# Reading a nanobody interface, one mutation at a time

The target was a putative beta-lactamase-inhibitor-like, PepSY-like domain-containing protein from the bacterium Duncaniella dubosii; the sequence studied may be one domain of it.

Target sequence: MTGASSYDVLFASGLEIDFDADGNWTDVDAPRGKVLPAGIVPLEIEEQLPDLSTTTGVNEISRDIYGYELELINGQELAFDTTYKFLGFLD

The site combined strands and loops. Its strands presented many acidic residues, among them D27, D29, E60, D64, E69, E71 and E77, with R63 as a basic exception. Greasy and aromatic surface lay close by: Y68, L87 and F89 on strands, I65, Y66 and L90 in loops, and M1 at the start of the chain.

The binder was a nanobody, a single antibody domain that contacts its target mainly through three loops, CDR1, CDR2 and CDR3. Residues are numbered sequentially along each chain.

Starting binder: EVQLVESGGGLVQPGGSLRLSCAASGGTEPIRRMGWFRQAPGKEREFVAAIKTKGGSTAYADSVKGRFTISADNSKNTAYLQMNSLKPEDTAVYYCAKLFARLVTDWGQGTLVTVSS

A model of the two together, with the target as the first chain:
Amino acid sequence: MTGASSYDVLFASGLEIDFDADGNWTDVDAPRGKVLPAGIVPLEIEEQLPDLSTTTGVNEISRDIYGYELELINGQELAFDTTYKFLGFLD
Amino acid sequence: EVQLVESGGGLVQPGGSLRLSCAASGGTEPIRRMGWFRQAPGKEREFVAAIKTKGGSTAYADSVKGRFTISADNSKNTAYLQMNSLKPEDTAVYYCAKLFARLVTDWGQGTLVTVSS
């Protein structure tokens, strides 16, 4: 659901990247059970994951002007603000 | 910046049904979570339901589970709240909301639902 135009790209590996109208990525999704390629999740977020969860594998990340949401391979959902401060777990 | 417009409120008898709609327009950010909140007279605004627009996962307040169903139609940029088995205690102004995580980033204007004999 968007308030403006958007685009998506599906790679042969099954990786999907969604972009806003300005060409900035908004969502990156790996195939079910798979971890995102290195370099996608900000290091400042990755460094916090061992203290927050029993898994560090990230399946999905999304971002907007308010921050980041992650879904881990174990199904946990986490939110971070634009300065990478952890905001809490989501249902 | 995003505009949320609710519709479908009205007067209904106990046990009846209503379907609320929330049309989203404007804005440049993706809408990943939509929700409904309600405010009864003299009370604080309370959470009712939310939906993740990708994948469709939902959450409900305990007071409405089994009676209310939230849904979304991404092609129409619209979220819906199907309200069944309505009770007088469901009387409230219902607000559509855009969410980031659990934070409401934008509110609709509200639509009144009155459940009365």
């Amino acid at each position: 659901m968007t308030g403006a135009s958007s685009y998506d790209v599906l790679f042969a590996s099954g990786l999907e990247i969604d972009f806003d109208a300005d060409g900035n990525w908004t969502d990156v999704d790996a195939p079910r059970g798979k971890v995102l390629p290195a370099g996608i999740v900000p290091l400042e977020i990755e460094e916090q994951l061992p203290d927050l969860s029993t898994t560090t594998g990230v399946n999905e990340i999304s971002r907007d002007i308010y921050g980041y949401e992650l879904e881990l391979i174990n199904g946990q959902e986490l939110a971070f603000d634009t300065t990478y401060k952890f905001l809490g777990f989501l249902d | 910046e995003v505009q949320l417009v609710e519709s479908g409120g009205g007067l209904v008898q106990p046990g009846g049904s209503l379907r609320l709609s929330c049309a989203a327009s404007g804005g440049t950010e993706p809408i990943r979570r939509m929700g409904w909140f309600r405010q009864a007279p003299g009370k604080e605004r309370e959470f009712v339901a939310a939906i993740k627009t990708k994948g469709g996962s939902t959450a409900y307040a305990d007071s409405v589970k089994g009676r209310f169903t939230i849904s979304a139609d991404n092609s129409k940029n619209t979220a819906y709240l199907q309200m069944n088995s309505l009770k007088p205690e469901d009387t409230a102004v219902y607000y559509c909301a855009k969410l980031f995580a659990r934070l409401v980033t934008d509110w609709g204007q509200g639509t009144l639902v009155t459940v009365s004999s």

In the starting model, binder R32 and R33 (CDR1) and K52 and K54 (CDR2) formed salt bridges with target acids, while F100 (CDR3) lay across target residues Y66 to E69. Every structure here, and every verdict on binding, was computed; nothing was measured. Each round below compared a mutated binder with the reference, meaning the best design up to that point.

## Round 1. T28S/R102N

T28, in CDR1, came near target A4 without making a substantial contact. R102, in CDR3, was similarly peripheral to target F89, L90 and D91. Introduced into the binder, T28S/R102N gave a predicted affinity that was conserved, so the reference stayed as it was.

S28 remained near A4, and N102 remained near F89 and L90. Elsewhere, binder R32 gained a hydrogen bond to target S62. A likely reason for the small effect is that neither original side chain had much contact to lose.

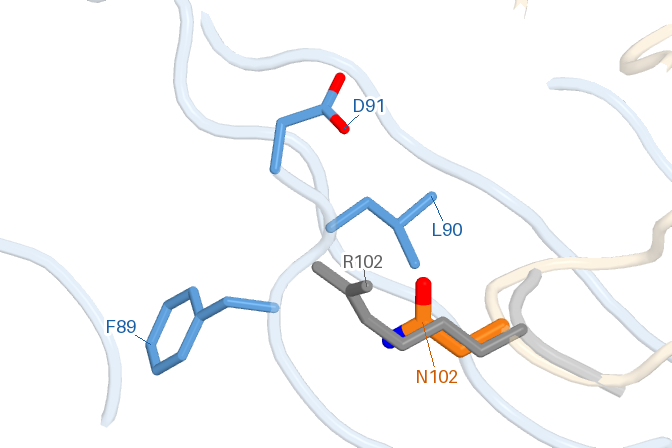
Close-up of R102N, with the old side chain gray, the new one orange and target residues F89, L90 and D91 blue. These views use one predicted model apiece and draw its polar contacts as dashes; the text goes by what most predictions agree on, which may be fewer bonds.

## Round 2. T105V

T105, in CDR3, packed against the ring of target Y66. The mutation replaced its hydroxyl with a methyl group at nearly constant size. Binding was evaluated computationally for T105V, which was predicted neither to help nor to hurt. The reference was unchanged.

V105 kept the contact with Y66, and R32 again gained a hydrogen bond to target S62. Threonine and valine have similar shapes, which probably explains why the swap was tolerated in this background.

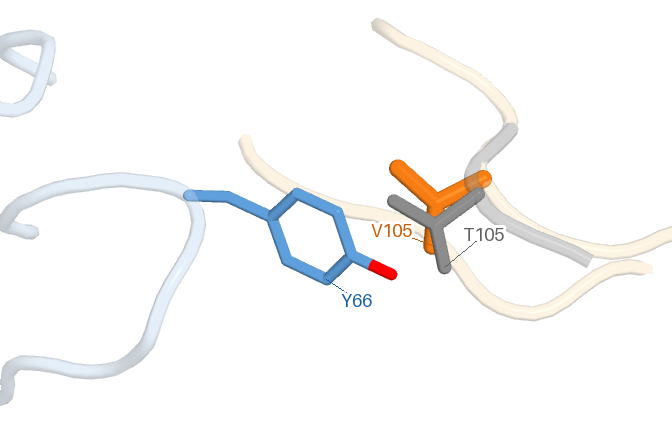
Close-up of T105V, with target residue Y66 drawn.

## Round 3. E29Y/I31V

Both positions are in CDR1. E29 packed on target I65 but also held its negative charge close to that of target D64. I31 packed on target M1 and shared a backbone-to-backbone hydrogen bond with it. Carrying E29Y/I31V, the binder formed an interaction with the target that was predicted to be stronger than that of the running best. Both mutations were carried forward into a new reference.

Y29 spread over target T26, R63, D64 and I65, whereas V31 only came near M1. Binder K54 gained a salt bridge with target E60, and K98 gained one with D64; R32 lost its own bridge to D64. Relief of the E29–D64 repulsion is a plausible cause, though the pair was not separated.

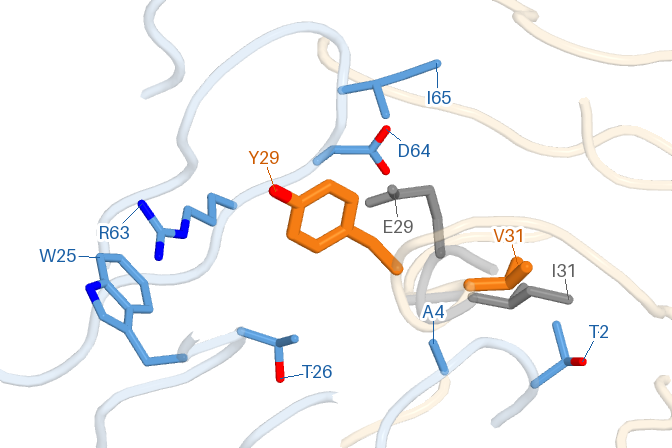
Close-up of E29Y/I31V, with target residues T2, A4, W25, T26, R63, D64 and I65 drawn.

## Round 4. P30A/R102W

P30, in CDR1, packed on target S5 and T26. In this reference R102 was better engaged than at the start: its side chain hydrogen-bonded to the backbone of target F89 and L90 and packed on L90. P30A/R102W was evaluated for its predicted effect on binding to the target, and the call was unfavorable. The reference stayed.

W102 did find greasy surface, packing on target L87, G88 and L90, but the side-chain hydrogen bonds were gone. A30 was left merely near M1 and T2. Binder R32 also lost its hydrogen bonds to the backbone of T26 and R63, and K54 lost its bridge to E60. The extra packing apparently did not repay the lost polar contacts, but the two mutations cannot be told apart.

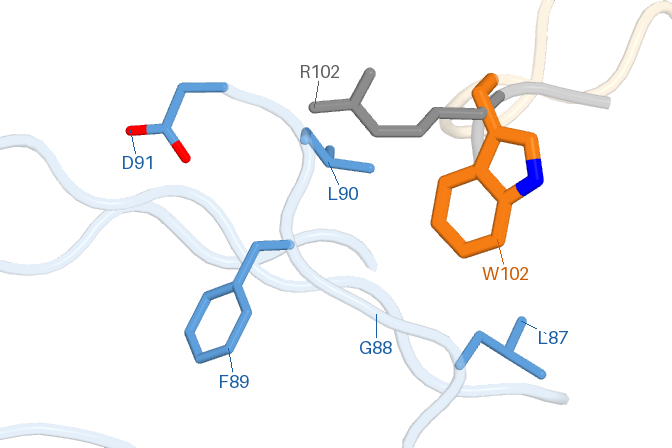
Close-up of R102W, with target residues L87, G88, F89, L90 and D91 drawn.

## Round 5. R33E

R33, in CDR1, formed salt bridges with target E69 and E77 and packed on E69 and L90. The mutation reversed its charge. Introduced into the binder, R33E gave a predicted affinity that was severely compromised, and the reference was kept.

E33 held no lasting contact with the target. Nearby, K52 lost its salt bridge with target E71, and R102 lost its hydrogen bond to the F89 backbone. The likely reason is electrostatic: a negative side chain was placed where two target glutamates had been paired with a positive one.

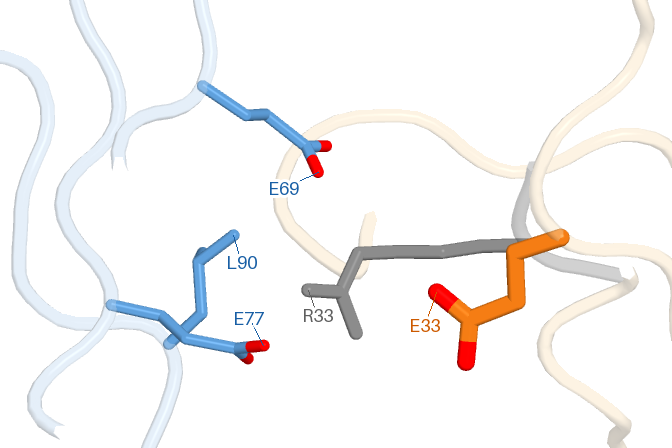
Close-up of R33E, with target residues E69, E77 and L90 drawn.

## Round 6. F100T

F100, in CDR3, made one of the broadest contacts in the interface, its ring packing on target D64, Y66, G67, Y68 and E69. Binding was evaluated computationally for F100T, which was predicted to hurt it badly. The mutation was not carried forward.

The model could not place T100 with any confidence, so no new contact can be described. Threonine is much smaller and has no aromatic ring, so it probably could not cover the surface that phenylalanine had occupied.

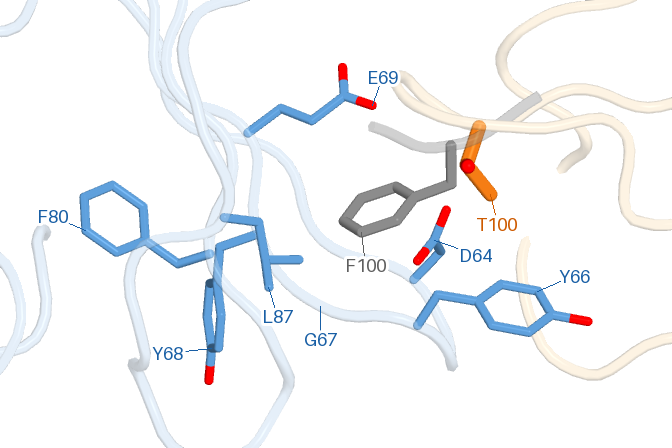
Close-up of F100T, with target residues D64, Y66, G67, Y68, E69, F80 and L87 drawn.

## Round 7. T105L

The reference still had T105 in CDR3, packed on target Y66. Leucine offered a larger, wholly nonpolar side chain. Carrying T105L, the binder formed an interaction with the target that was predicted to be far weaker than that of the running best, which therefore remained in place.

L105 still packed on Y66, and R32 gained a salt bridge with target D64. However, A101 lost its packing on L87, and R102 its packing on L90. The bulkier side chain may have disturbed how the rest of CDR3 settled.

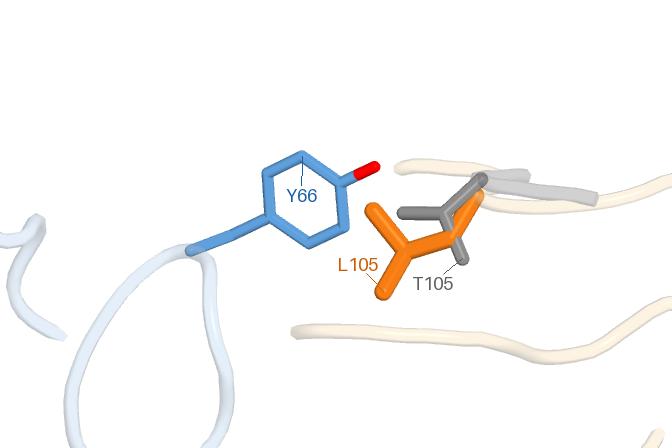
Close-up of T105L, with target residue Y66 drawn.

## Round 8. R102N/T105V

Both CDR3 changes had appeared before, in separate rounds and in the starting background. Here R102 hydrogen-bonded to the backbone of target F89 and L90 and packed on L90, while T105 packed on Y66. R102N/T105V was evaluated for its predicted effect on binding to the target, and the call was favorable. Both mutations joined the reference.

N102 kept the hydrogen bond to the F89 backbone and the packing on L90, and V105 kept its place on Y66. R32 also gained a salt bridge with target D64. The shorter N102 evidently preserved much of the old contact, but this round does not show which mutation mattered more.

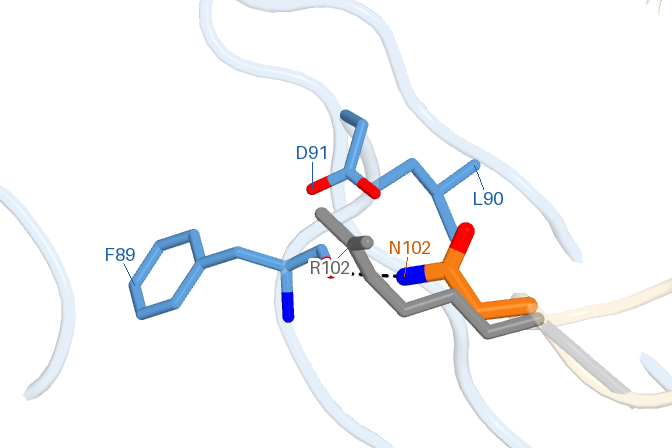
Close-up of R102N, with target residues F89, L90 and D91 drawn.

## Round 9. D106L

D106, in CDR3, made a hydrogen bond to target Y66. Leucine could not replace it with its side chain. Introduced into the binder, D106L gave a predicted affinity that was improved, and the mutation was carried forward.

L106 made no stable contact of its own. Instead E1, at the start of the binder's framework, now packed on Y66, although this also brought its negative charge close to target D64. P30 lost its packing on T26. Removing a negative charge from a binder that faces an acidic surface may have helped, but the contacts alone do not explain the gain.

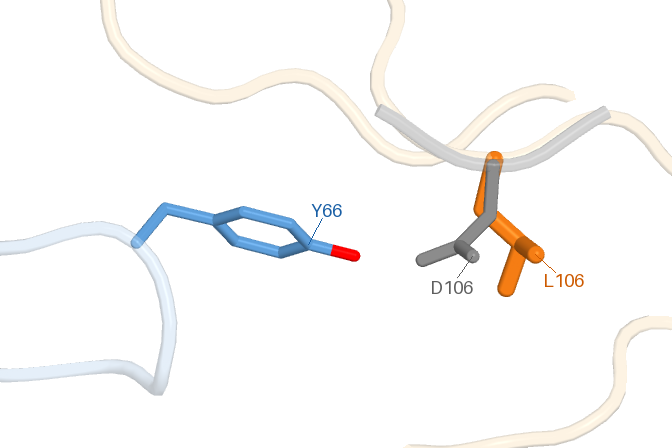
Close-up of D106L, with target residue Y66 drawn.

## Round 10. T28W/R32N

Both positions are in CDR1. T28 now packed on target D20. R32 was a hub: it formed salt bridges with target D27 and D64, hydrogen-bonded to the backbone of T26 and R63, and packed on S62. Binding was evaluated computationally for T28W/R32N, which was predicted to hurt it badly. The reference stayed.

W28 packed on target A4, and N32 hydrogen-bonded to S62 and E69. K52 and K54 picked up new salt bridges with E60, E16 and D18, while E1 lost its contacts with I65 and Y66. Neutral asparagine could not replace the arginine's salt bridges, a probable part of the loss, though W28 may have contributed.

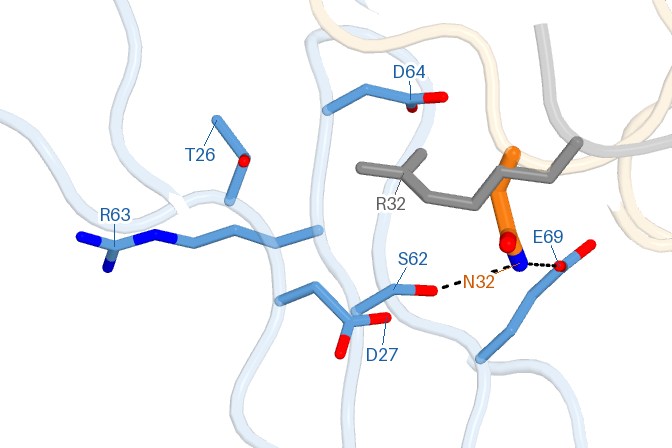
Close-up of R32N, with target residues T26, D27, S62, R63, D64 and E69 drawn.

## Round 11. N102T/V105T

In CDR3, N102 hydrogen-bonded to the backbone of target F89 and packed on L90, while V105 packed on Y66. Carrying N102T/V105T, the binder formed an interaction with the target that was predicted to be far weaker than that of the running best. Neither mutation was kept.

T102 was left with only a marginal approach to L90, while T105 still packed on Y66. E1 lost its packing on I65 and Y66. Losing the hydrogen bond at 102 may have contributed, but the two changes were not separated here.

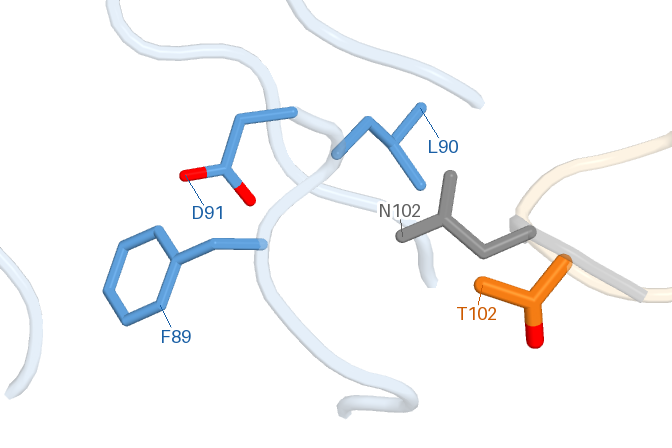
Close-up of N102T, with target residues F89, L90 and D91 drawn.

## Round 12. T28I/F100V

T28 packed on target D20 from CDR1. F100, in CDR3, covered D64, Y66, G67, Y68 and E69. T28I/F100V was evaluated for its predicted effect on binding to the target, and the call was strongly unfavorable. The reference was unchanged.

Neither I28 nor V100 could be placed reliably in the model. Valine is greasy but small and not aromatic, so the loss of the phenylalanine ring is a reasonable suspect; I28 cannot be excluded.

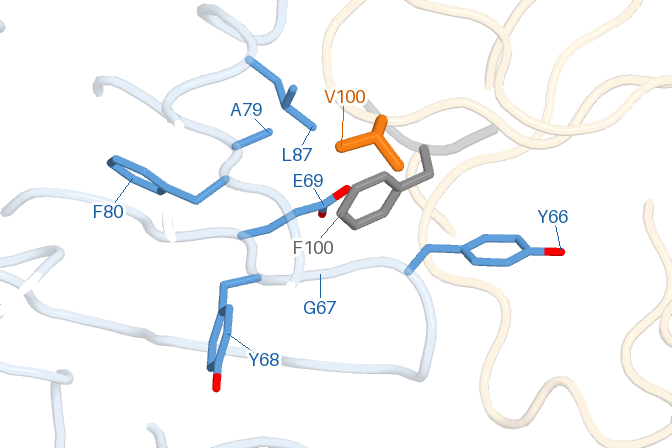
Close-up of F100V, with target residues Y66, G67, Y68, E69, A79, F80 and L87 drawn.

## Round 13. Y29H/R32N

In CDR1, Y29 packed on target T26, R63, D64 and I65, next to the R32 hub with its salt bridges to D27 and D64. Introduced into the binder, Y29H/R32N gave a predicted affinity that was compromised, and the reference was retained.

H29 kept only the packing on I65, and N32 only a hydrogen bond to S62. K54 exchanged its bridge to E60 for one to E16, while K52 gained E60. The smaller ring and the missing arginine charge both plausibly cost binding, in proportions this round cannot reveal.

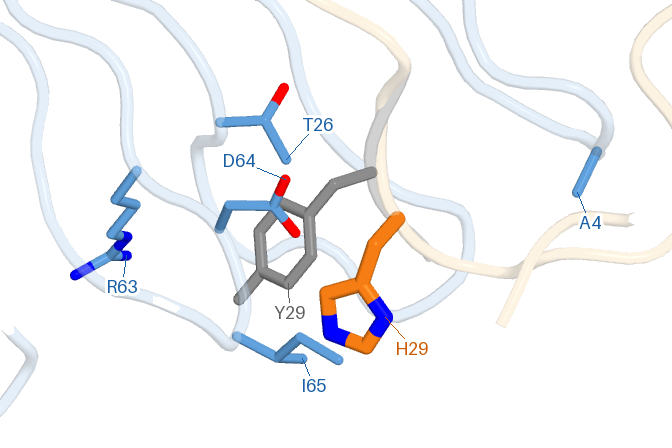
Close-up of Y29H, with target residues A4, T26, R63, D64 and I65 drawn.

## Round 14. Y29G/N102Y

This round paired the CDR1 tyrosine, spread over target T26, R63, D64 and I65, with CDR3 N102, which hydrogen-bonded to the F89 backbone and packed on L90. Binding was evaluated computationally for Y29G/N102Y, which was predicted to hurt it badly. Neither change was carried forward.

G29 came no closer than the edge of target D20, and Y102 only skirted L90. E1 also lost its packing on I65 and its hydrogen bond to Y66. Glycine has no side chain with which to cover the tyrosine's surface, a likely contributor alongside the loss at 102.

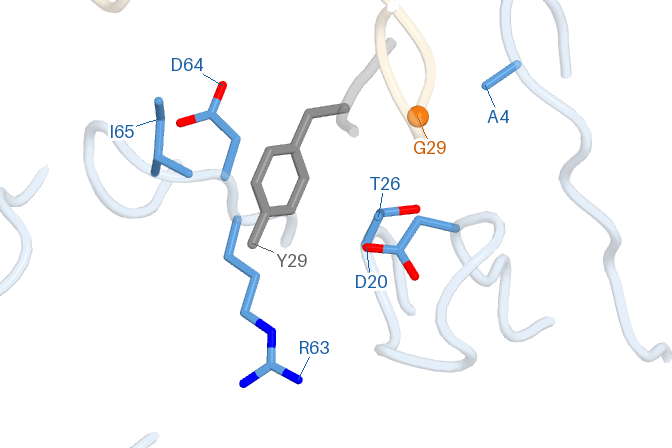
Close-up of Y29G, with target residues A4, D20, T26, R63, D64 and I65 drawn.

## Round 15. R32Q/N102S

R32 again stood at its CDR1 hub, and N102 at its CDR3 contact with target F89 and L90. Carrying R32Q/N102S, the binder formed an interaction with the target that was predicted to be far weaker than that of the running best. The reference stayed.

Q32 kept hydrogen bonds to the backbone of T26 and R63 and gained one to S62, but its salt bridges with D27 and D64 were gone. S102 made only slight approaches to F89, L90 and D91. The whole binding pose also shifted. Glutamine's lack of charge is a likely factor, though the shift and the second mutation blur the picture.

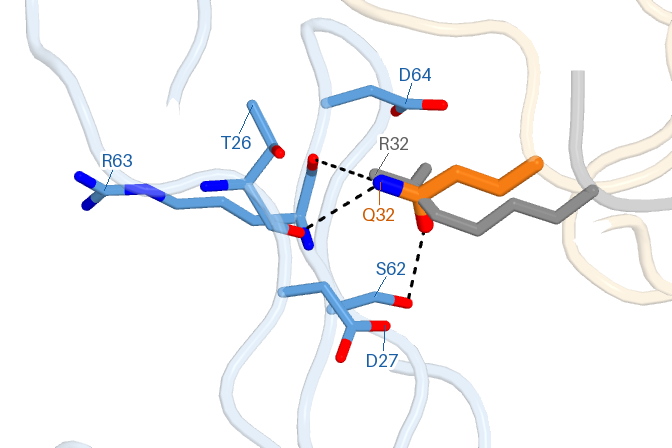
Close-up of R32Q, with target residues T26, D27, S62, R63 and D64 drawn.

## Round 16. R33W

R33 formed salt bridges with target E69 and E77 and packed on L90. Tryptophan offered a large aromatic surface but no charge. R33W was evaluated for its predicted effect on binding to the target, and the call was unfavorable. The reference was kept.

W33 stayed in the neighborhood of E69, E77 and L90 without engaging any of them firmly. A101 gained a backbone hydrogen bond to E69, and K54 lost its bridge to E60. The probable cost was the positive charge that had paired with the two glutamates.

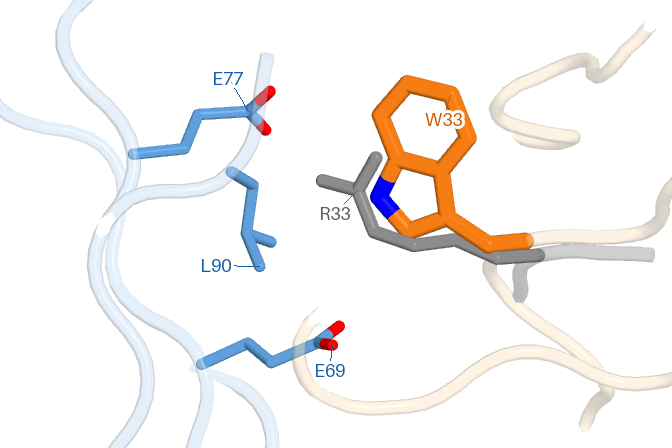
Close-up of R33W, with target residues E69, E77 and L90 drawn.

## Round 17. V105T

V105 packed on target Y66. This mutation alone restored the threonine of the starting binder. Introduced into the binder, V105T gave a predicted affinity that was severely compromised, so V105 was retained.

T105 still packed on Y66, and A101 gained a backbone hydrogen bond to E69, but E1 lost its contacts with I65 and Y66. The added polarity beside an aromatic ring may be unfavorable, yet the same exchange had been neutral in the starting background. The contacts do not fully explain so large an effect.

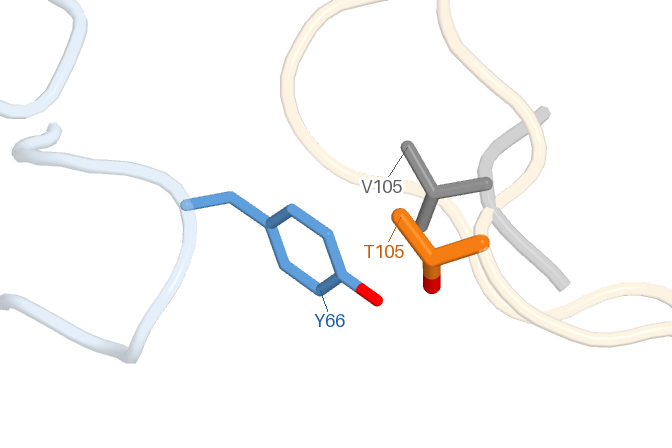
Close-up of V105T, with target residue Y66 drawn.

## The final design

The overall best was the reference set in round 9, carrying E29Y/I31V/R102N/T105V/D106L. It was predicted to bind far better than the starting binder, and its modelled interface was confident.

Final binder: EVQLVESGGGLVQPGGSLRLSCAASGGTYPVRRMGWFRQAPGKEREFVAAIKTKGGSTAYADSVKGRFTISADNSKNTAYLQMNSLKPEDTAVYYCAKLFANLVVLWGQGTLVTVSS

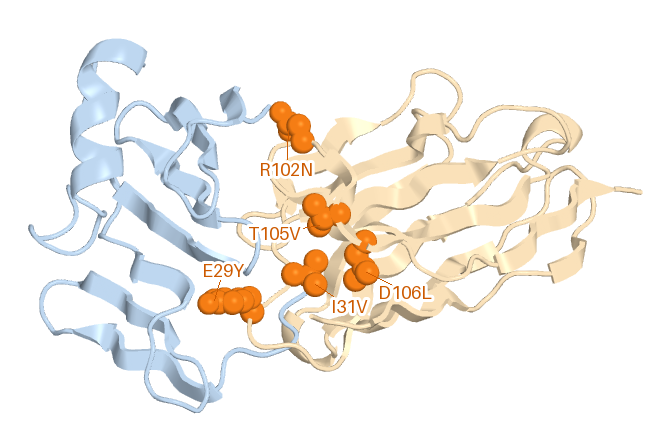
The whole final complex, with the target pale blue, the binder pale orange and the side chains that differ from the start shown as orange spheres.

## What this target wants from a binder

The predictions favor positive charge facing the target's acids. R33 has the clearest support: glutamate and tryptophan each failed there as single mutations, glutamate more severely. R32 probably matters for the same reason, but its replacements always came with a second change. K52, K54 and K98 also formed salt bridges in the final model, though they were never mutated.

Position 100 favors a large aromatic side chain over target Y66 to E69. Threonine alone was costly, and valine failed in company. Position 29 appears to favor tyrosine: glutamate sat close to D64, while histidine and glycine covered less surface, although every test there was paired.

Position 105 favors a compact, nonpolar side chain against Y66. Leucine was predicted to be much worse, and threonine became costly only in the later background. At 102, asparagine looks suitable for its hydrogen bond to the F89 backbone and its packing on L90; tryptophan, threonine, tyrosine and serine all appeared in weaker designs, but never alone. At 106, leucine was preferred to aspartate without making a stable contact.

What to avoid, then, is negative charge facing the acidic patch, loss of the arginines, and small replacements for F100. One tension remains in the final model: binder E1 packs usefully on I65 and Y66, yet its charge lies close to D64. Finally, a side chain's value depended on its background, so a mutation that looks neutral early may deserve another test later.